# Reading a nanobody interface on a RelE/ParE family toxin

The surface covered by this nanobody was a stretch of helix and the loop following it, on a type II toxin-antitoxin system RelE/ParE family toxin from Brevundimonas sp. Every structure and binding outcome described here is a computational prediction, not a measurement.

Target sequence: MTFSVIVQSPARRDLIRLGDFLVNDNPRAALAAVDAIEAALRSLVTFPERGAEHGYGRRLVIPFGQSGYLADYRIVGVEVHIERVLHMREDR

Starting nanobody: EVQLVESGGGLVQPGGSLRLSCAASGRTISSFVVGWFRQAPGQEREFVALIFIRDGTTDYSDSAKGRFTISRDNAKNTVYLQMNSLKPEDTGVYFCAAQDLSDTPEDYWGQGTQVTVSS

Folding the sequences together gives this model.
């Protein structure tokens, strides 16, 4: 069973923000982090329910280094809509 | 072109254990995410567990956490699901699924192996 993964505008802006922040601190870590996030989001094509229920949708934990990222998403039919991407420390 | 073959299913008593194997052939699965689904009669297929082959990162469904362990043997191109403390509700056909994360979003599926938990 395959799903389409669609990155919504707020999540696209989140990804740009996260990439910009990391490039200023550690460019090689930034590339590795983006790669890890993209791989995790791509896995939702086959494993859309791997994220735990969170609010009205699901939240995927993406471990990276000593911390990680969160992707908030919803399943709509056969589409996975990525709504937000946050660093774990941004989750308040 | 990847073929997946599951094995290790069978009949087991409640509380028992089984180890499922998913052997991949055709090419190495080093860039893949591989996992397990199960399907009971009359029910939709449900996610059980997955592993990213490249870094060993795992995820589990709520029903699998604490009882099941997914692992890999890269030399044998094989993924395992160790199932402990089995319950009647774990009964179903277990399918291995694999997705090449370095390629277009396509997946590969095995034929399934039956697991029956019954006295």
């Amino acid at each position: 069973m395959t799903f389409s993964v669609i990155v919504q505008s707020p999540a696209r802006r989140d990804l740009i923000r996260l990439g910009d922040f990391l490039v200023n601190d550690n460019p090689r870590a930034a590339l590795a982090a983006v790669d890890a996030i993209e791989a995790a989001l791509r896995s939702l094509v086959t494993f859309p329910e791997r994220g735990a229920e969170h609010g009205y949708g699901r939240r995927l934990v993406i471990p990276f280094g000593q911390s990680g990222y969160l992707a908030d998403y919803r399943i709509v039919g056969v589409e996975v809509h990525i709504e937000r991407v946050l660093h774990m420390r941004e989750d308040r | 072109e990847v073929q997946l073959v599951e094995s290790g299913g069978g009949l087991v008593q409640p509380g028992g254990s089984l180890r499922l194997s998913c052997a991949a052939s055709g090419r190495t699965i080093s860039s893949f995410v591989v996992g397990w689904f199960r399907q009971a009669p009359g029910q939709e297929r449900e996610f059980v567990a997955l592993i990213f082959i490249r870094d060993g990162t795992t995820d589990y469904s709520d029903s699998a956490k604490g009882r099941f362990t997914i692992s890999r043997d890269n030399a044998k191109n094989t993924v395992y699901l160790q199932m402990n403390s089995l319950k009647p509700e774990d009964t179903g056909v277990y399918f291995c699924a694999a997705q090449d994360l370095s390629d277009t979003p396509e997946d590969y599926w095995g034929q399934g192996t039956q697991v029956t938990v019954s006295s």

Residues are numbered sequentially along each chain, not by an antibody scheme. At the start, binder Val33, Phe37, Phe47 and Leu50 gathered around the target's own Phe47. Binder Phe52 lay against target Ser43 and Arg50, and binder Asp59 formed a salt bridge with that arginine. In CDR3, Gln99, Leu101 and Asp107 met the helix at target Arg42 and Thr46. All substitutions below were in the binder.

## Design 1: p.Pro105Leu and p.Asp107Ala

The calculation favored this CDR3 pair over the start. Pro105 had only grazed target Thr2 and Val45, whereas leucine rested against target Arg42. Alanine gave up the hydrogen bond from Asp107 to target Thr46 and hardly reached that residue. New packing or removal of a charge could have helped, but this comparison did not separate them. Both substitutions entered the running best.

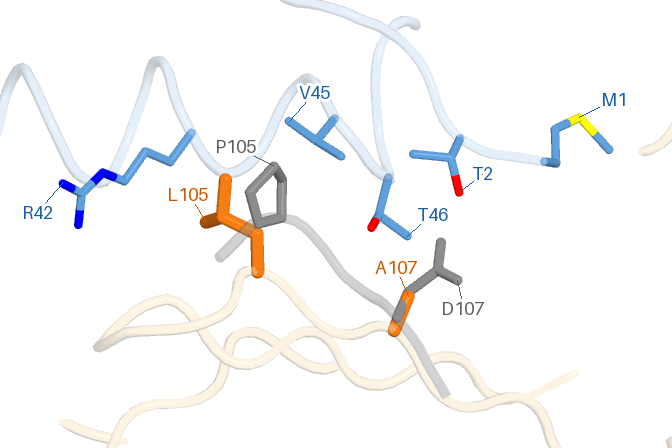
p.Pro105Leu and p.Asp107Ala near target Arg42, Val45 and Thr46, with old side chains gray, new ones orange and target residues blue. Only one of the repeated predictions is pictured each time, with dashes for its possible hydrogen bonds; the text follows the consensus of the predictions, so the two can differ.

## Design 2: p.Asp59Asn and p.Ser102Arg

Predicted affinity fell sharply with these two, and no reliable binding pose emerged. Asparagine removed the CDR2 charge that had paired with target Arg50, while arginine added a positive charge where Ser102 had skimmed target Arg42. Either could have been responsible, and neither was kept.

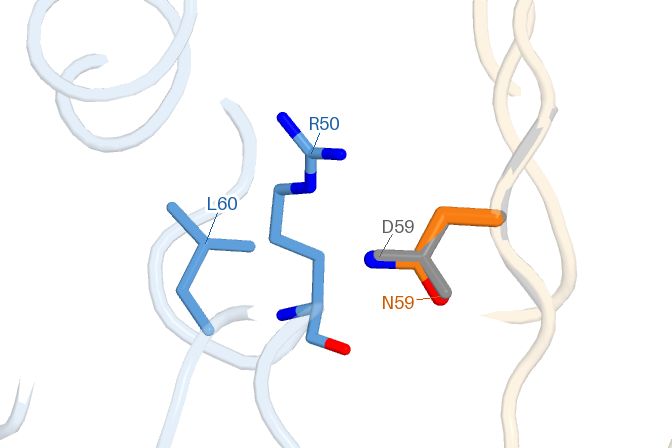
p.Asp59Asn, overlaid on the earlier pose, beside target Arg50 and Leu60.

## Design 3: p.Asp59Phe

Phenylalanine at 59 was strongly disfavored by the calculation, which could not place the binder with confidence. An aromatic ring can stack against arginine, but here it apparently could not replace the salt bridge to target Arg50.

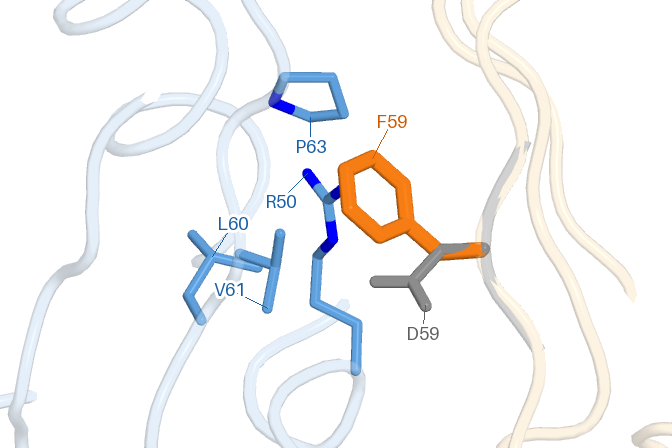
p.Asp59Phe on the earlier pose, with target Arg50, Leu60, Val61 and Pro63.

## Design 4: p.Phe52Tyr

Adding a hydroxyl to this CDR2 ring left predicted affinity essentially unchanged. Tyrosine hydrogen-bonded to target Arg50 but lost the packing that Phe52 had made with target Ala39 and Ser43. Elsewhere, binder Gln99 gained a hydrogen bond to the backbone of target Thr46, and binder Leu105 came off target Arg42. Gains and losses seemed to cancel, and Phe52 stayed.

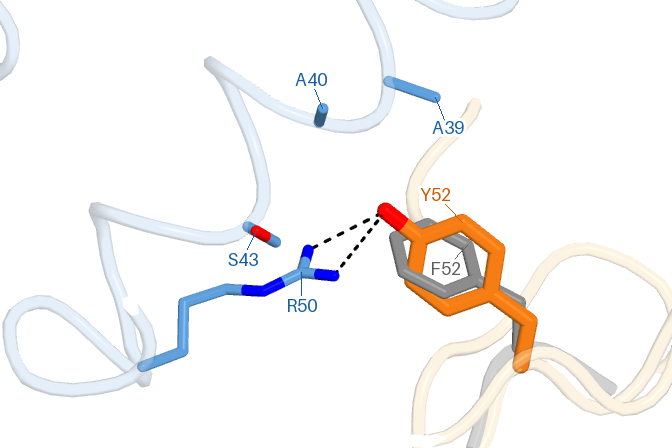
p.Phe52Tyr among target Ala39, Ser43 and Arg50.

## Design 5: p.Asp59Asn

On its own, this substitution caused a large fall in predicted affinity and left no dependable pose. Asparagine is nearly the same size and shape as aspartate, so the missing charge opposite target Arg50 was the likely cause. That loss alone could account for design 2, leaving the effect of Arg102 unknown.

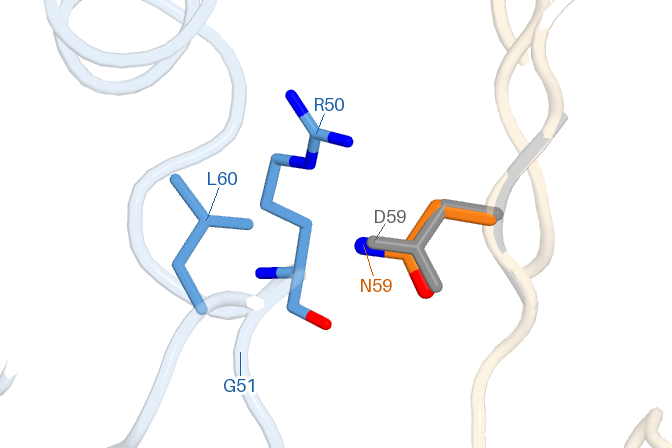
p.Asp59Asn superimposed on the earlier pose, near target Arg50, Gly51 and Leu60.

## Design 6: p.Gly35Ala

The calculation heavily disfavored alanine here and found no convincing complex. Binder Gly35 had sat at the edge of contact with target Phe47. Having no side chain, it probably left room for that ring, which even a methyl group could crowd.

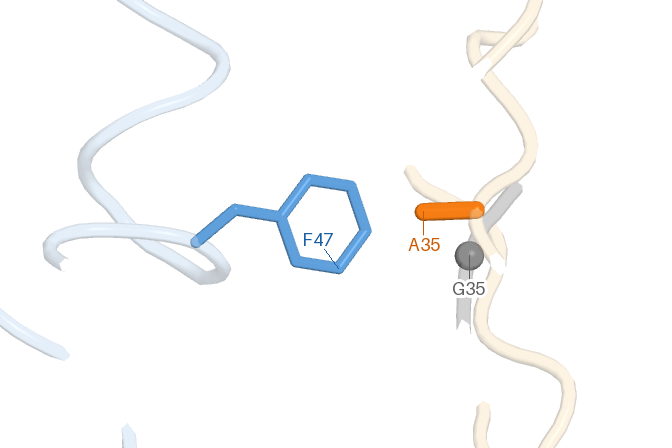
p.Gly35Ala next to target Phe47.

## Design 7: p.Val33Leu

Predicted affinity fell with leucine at this CDR1 position. It kept valine's contact with target Phe47 and also reached target Ser43, while binder Gln99 gained a hydrogen bond to the target Thr46 backbone. However, binder Phe47 lost target Glu49, and binder Phe52 lost target Arg50. The longer side chain may have shifted its neighbors out of place, and valine was retained.

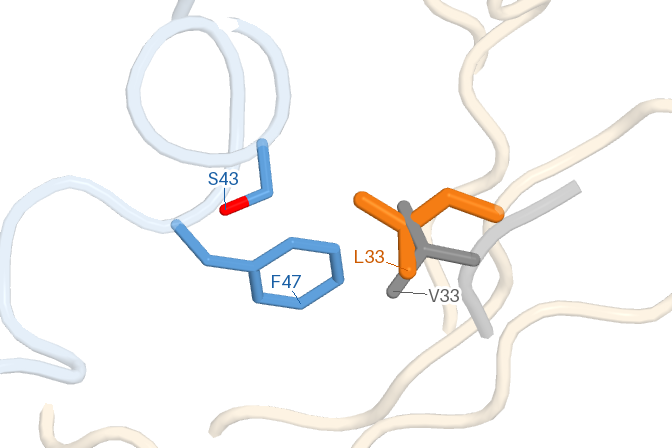
p.Val33Leu with target Ser43 and Phe47.

## Design 8: p.Asp59Glu and p.Leu105Ala

Together these were strongly disfavored by the calculation, and the pose became uncertain. Glutamate preserved the charge facing target Arg50 but lengthened its reach, while alanine removed most of the side chain that had leaned on target Arg42. Poor salt-bridge geometry and lost packing were both plausible causes.

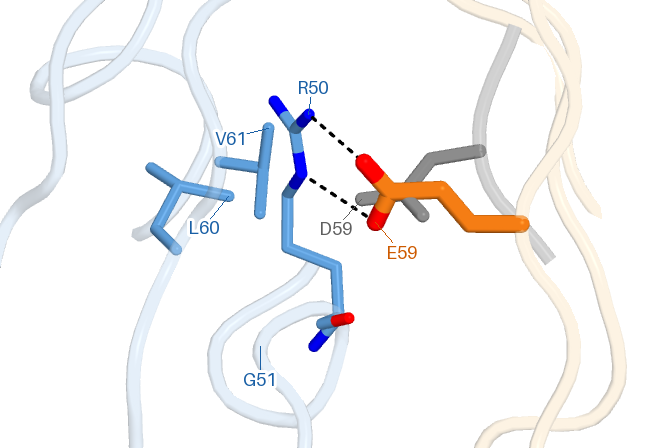
p.Asp59Glu near target Arg50, Gly51, Leu60 and Val61.

## Design 9: p.Leu101Glu

Glutamate at 101 lowered predicted affinity greatly, with no trustworthy pose remaining. Leu101 had lain against target Arg42 and Ser43, and its backbone had hydrogen-bonded to Arg42. An acid beside arginine looks attractive, but this spot seemed to need nonpolar bulk against the helix.

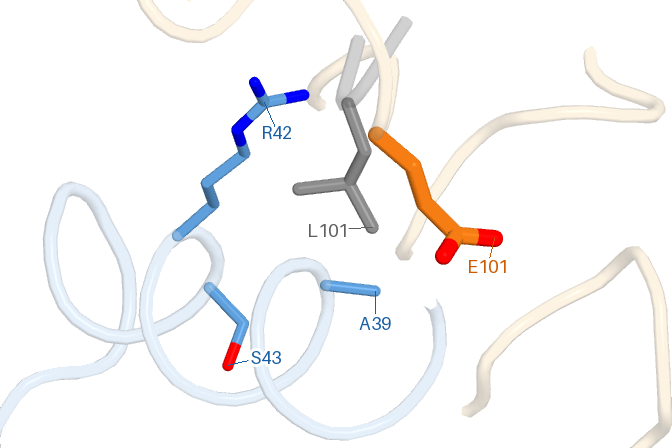
p.Leu101Glu placed on the earlier pose, by target Ala39, Arg42 and Ser43.

## Design 10: p.Ser102Gly

Predicted affinity rose with glycine, and this design became the running best. Position 102 only brushed target Arg42, both before and after. The gains appeared at binder Gln99, which now packed against target Val45 and hydrogen-bonded to the backbone of target Thr46. Glycine's backbone freedom may have let CDR3 settle more closely onto the helix.

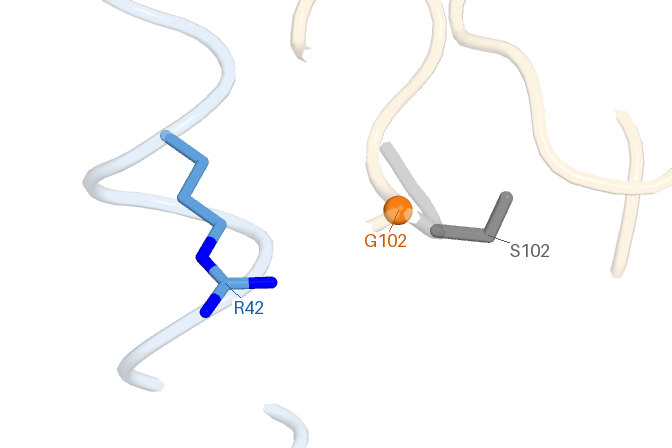
p.Ser102Gly beside target Arg42.

## Design 11: p.Thr57Val

The calculation was indifferent to this CDR2 substitution. Thr57 had made no lasting contact with the target, and valine picked up packing against target Pro63. That peripheral contact apparently added little, so threonine remained.

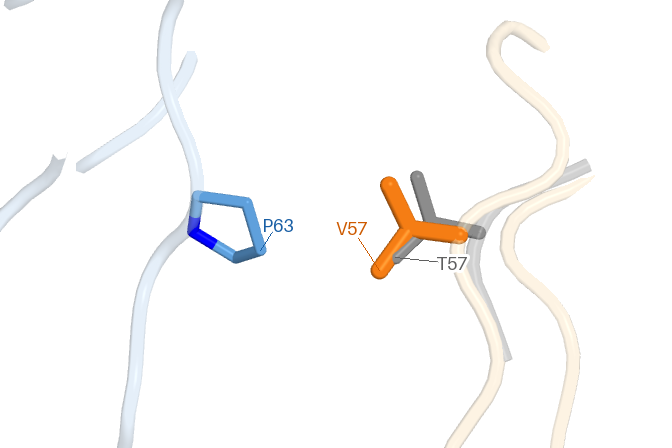
p.Thr57Val and target Pro63.

## Design 12: p.Leu101Gly

Removing this side chain brought a steep drop in predicted affinity. Glycine scarcely met target Arg42, losing both the backbone hydrogen bond to it and the packing on target Arg42 and Ser43. Binder Ala97 gained contact with target Phe47, but binder Phe37 left target Thr46 and binder Phe52 left target Arg50. As with glutamate, the result suggested that leucine's nonpolar bulk helped seat the loop.

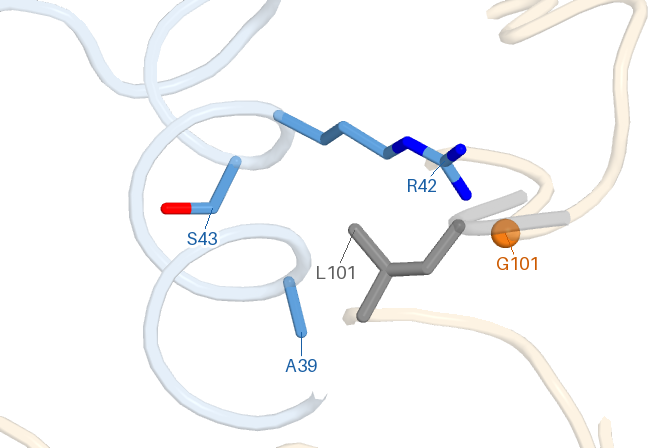
p.Leu101Gly opposite target Ala39, Arg42 and Ser43.

## Design 13: p.Val33Ile and p.Leu101Tyr

This pair was disfavored by a wide margin, and the calculation settled on no clear pose. Both residues grew, one beside target Phe47 and the other against target Arg42 and Ser43. Crowding at either site was possible, but the two effects could not be separated.

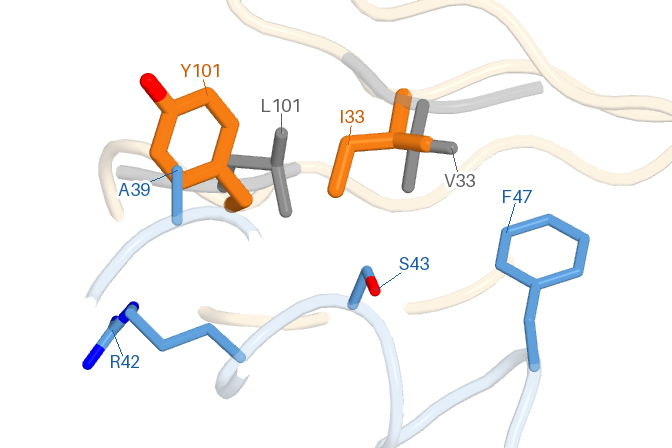
p.Val33Ile and p.Leu101Tyr with target Ala39, Arg42, Ser43 and Phe47.

## Design 14: p.Val33Asn

With asparagine at 33, predicted affinity fell far and the binder could not be placed reliably. A polar amide was presumably a poor replacement for valine against the ring of target Phe47. Taken with the leucine result, this pointed to a need for a small nonpolar side chain.

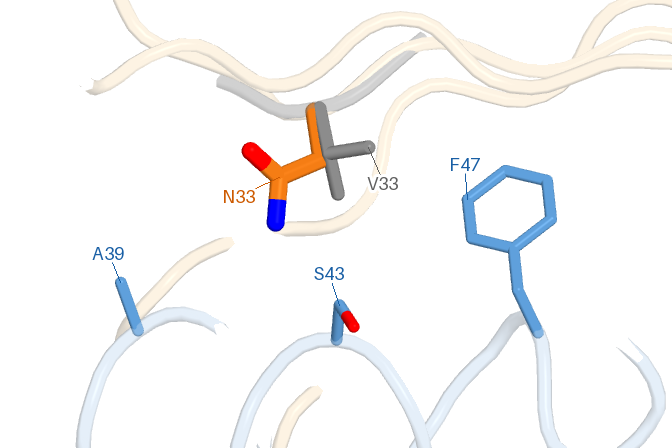
p.Val33Asn laid over the earlier pose, near target Ala39, Ser43 and Phe47.

## Design 15: p.Ala107Asp

Restoring the original aspartate was strongly disfavored by the calculation. It recovered the hydrogen bond and packing with target Thr46, which alanine had hardly touched, but binder Gln99 lost its contact with target Val45. The cost of partly burying a charge, or of displacing Gln99, may have outweighed the bond. This reversal showed that Ala107 mattered in its own right, at least with Leu105 and Gly102 present.

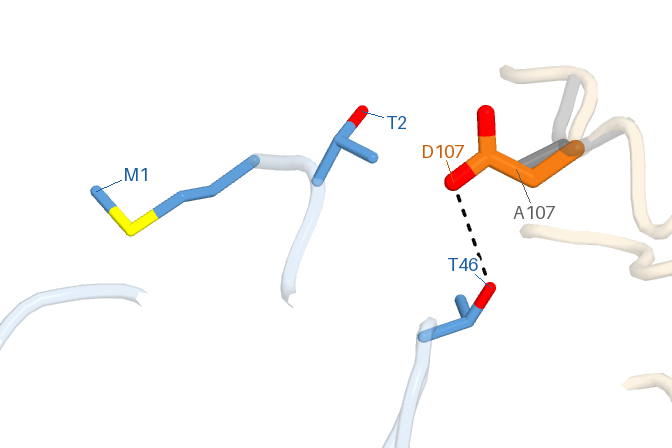
p.Ala107Asp near target Met1, Thr2 and Thr46.

## Design 16: p.Gln99Asp and p.Leu105Asp

Predicted affinity declined with these two aspartates. Asp99 still packed on and hydrogen-bonded to target Thr46, but it lost glutamine's bonds to the backbone of target Arg42 and Thr46, along with the Val45 contact. Unlike an amide, a carboxylate cannot donate hydrogen bonds to backbone carbonyls. Asp105 lay against target Val45 instead of Arg42. Either substitution could have contributed, and both were dropped.

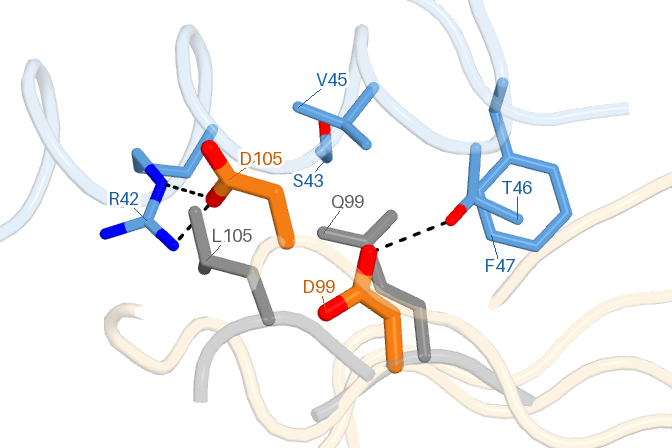
p.Gln99Asp and p.Leu105Asp along target Arg42, Ser43, Val45, Thr46 and Phe47.

## Design 17: p.Ser31Asn

This CDR1 substitution was favored by the calculation and joined the running best. Neither serine nor asparagine made a persistent contact with the target, so the contacts did not explain the gain.

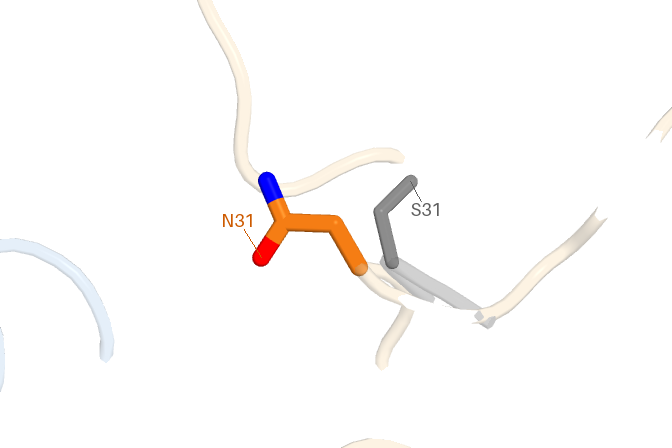
p.Ser31Asn, with no target residue close enough to draw.

## Design 18: p.Leu50Phe and p.Asp59Ser

Predicted affinity dropped steeply for this CDR2 pair, and no credible pose was found. Phenylalanine added bulk where Leu50 had fitted against target Phe47 and Arg50, and serine removed the salt bridge to Arg50. Earlier losses of that charge had been enough to do this, so Phe50 could not be judged separately.

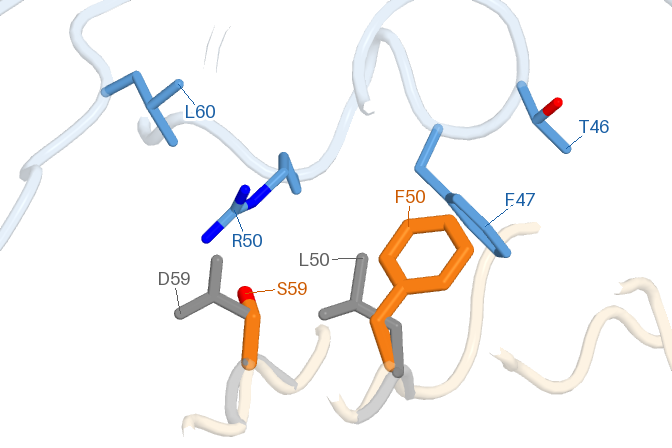
p.Leu50Phe and p.Asp59Ser mapped onto the earlier pose, with target Thr46, Phe47, Arg50 and Leu60.

## What this target wants from a binder

The best design overall was design 17, carrying p.Ser31Asn, p.Ser102Gly, p.Pro105Leu and p.Asp107Ala. The calculation strongly favored it over the start and modelled its interface with confidence.

Final nanobody: EVQLVESGGGLVQPGGSLRLSCAASGRTISNFVVGWFRQAPGQEREFVALIFIRDGTTDYSDSAKGRFTISRDNAKNTVYLQMNSLKPEDTGVYFCAAQDLGDTLEAYWGQGTQVTVSS

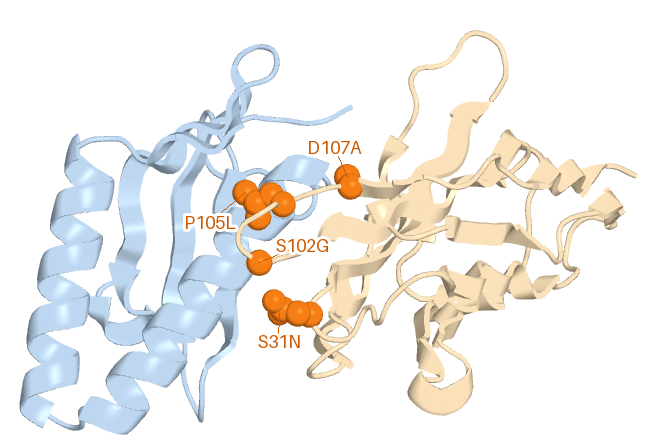
The final complex, with the target pale blue, the binder pale orange and side chains that differ from the start shown as orange spheres.

The predictions favored a snug nonpolar pocket for target Phe47, built from binder Val33, Phe37, Phe47 and Leu50, with Gly35 leaving space. At target Arg50 they favored the charge of binder Asp59, flanked by an aromatic residue at 52, where phenylalanine and tyrosine fared alike. Every design that replaced Asp59 did far worse.

Along the target helix from Arg42 to Thr46, the predictions favored leucine at binder position 101, a flexible glycine at 102 and a small, uncharged alanine at 107. Binder Gln99 supplied hydrogen bonds and Leu105 supplied packing, though neither was tested alone. Asn31 was favored without an evident structural reason.

The calculations argued against enlarging Gly35, putting a longer or polar side chain at 33, removing the charge at 59, and placing an acid at 101 or 107. An added hydrogen bond or contact did not by itself raise predicted affinity, particularly when neighboring residues lost their packing.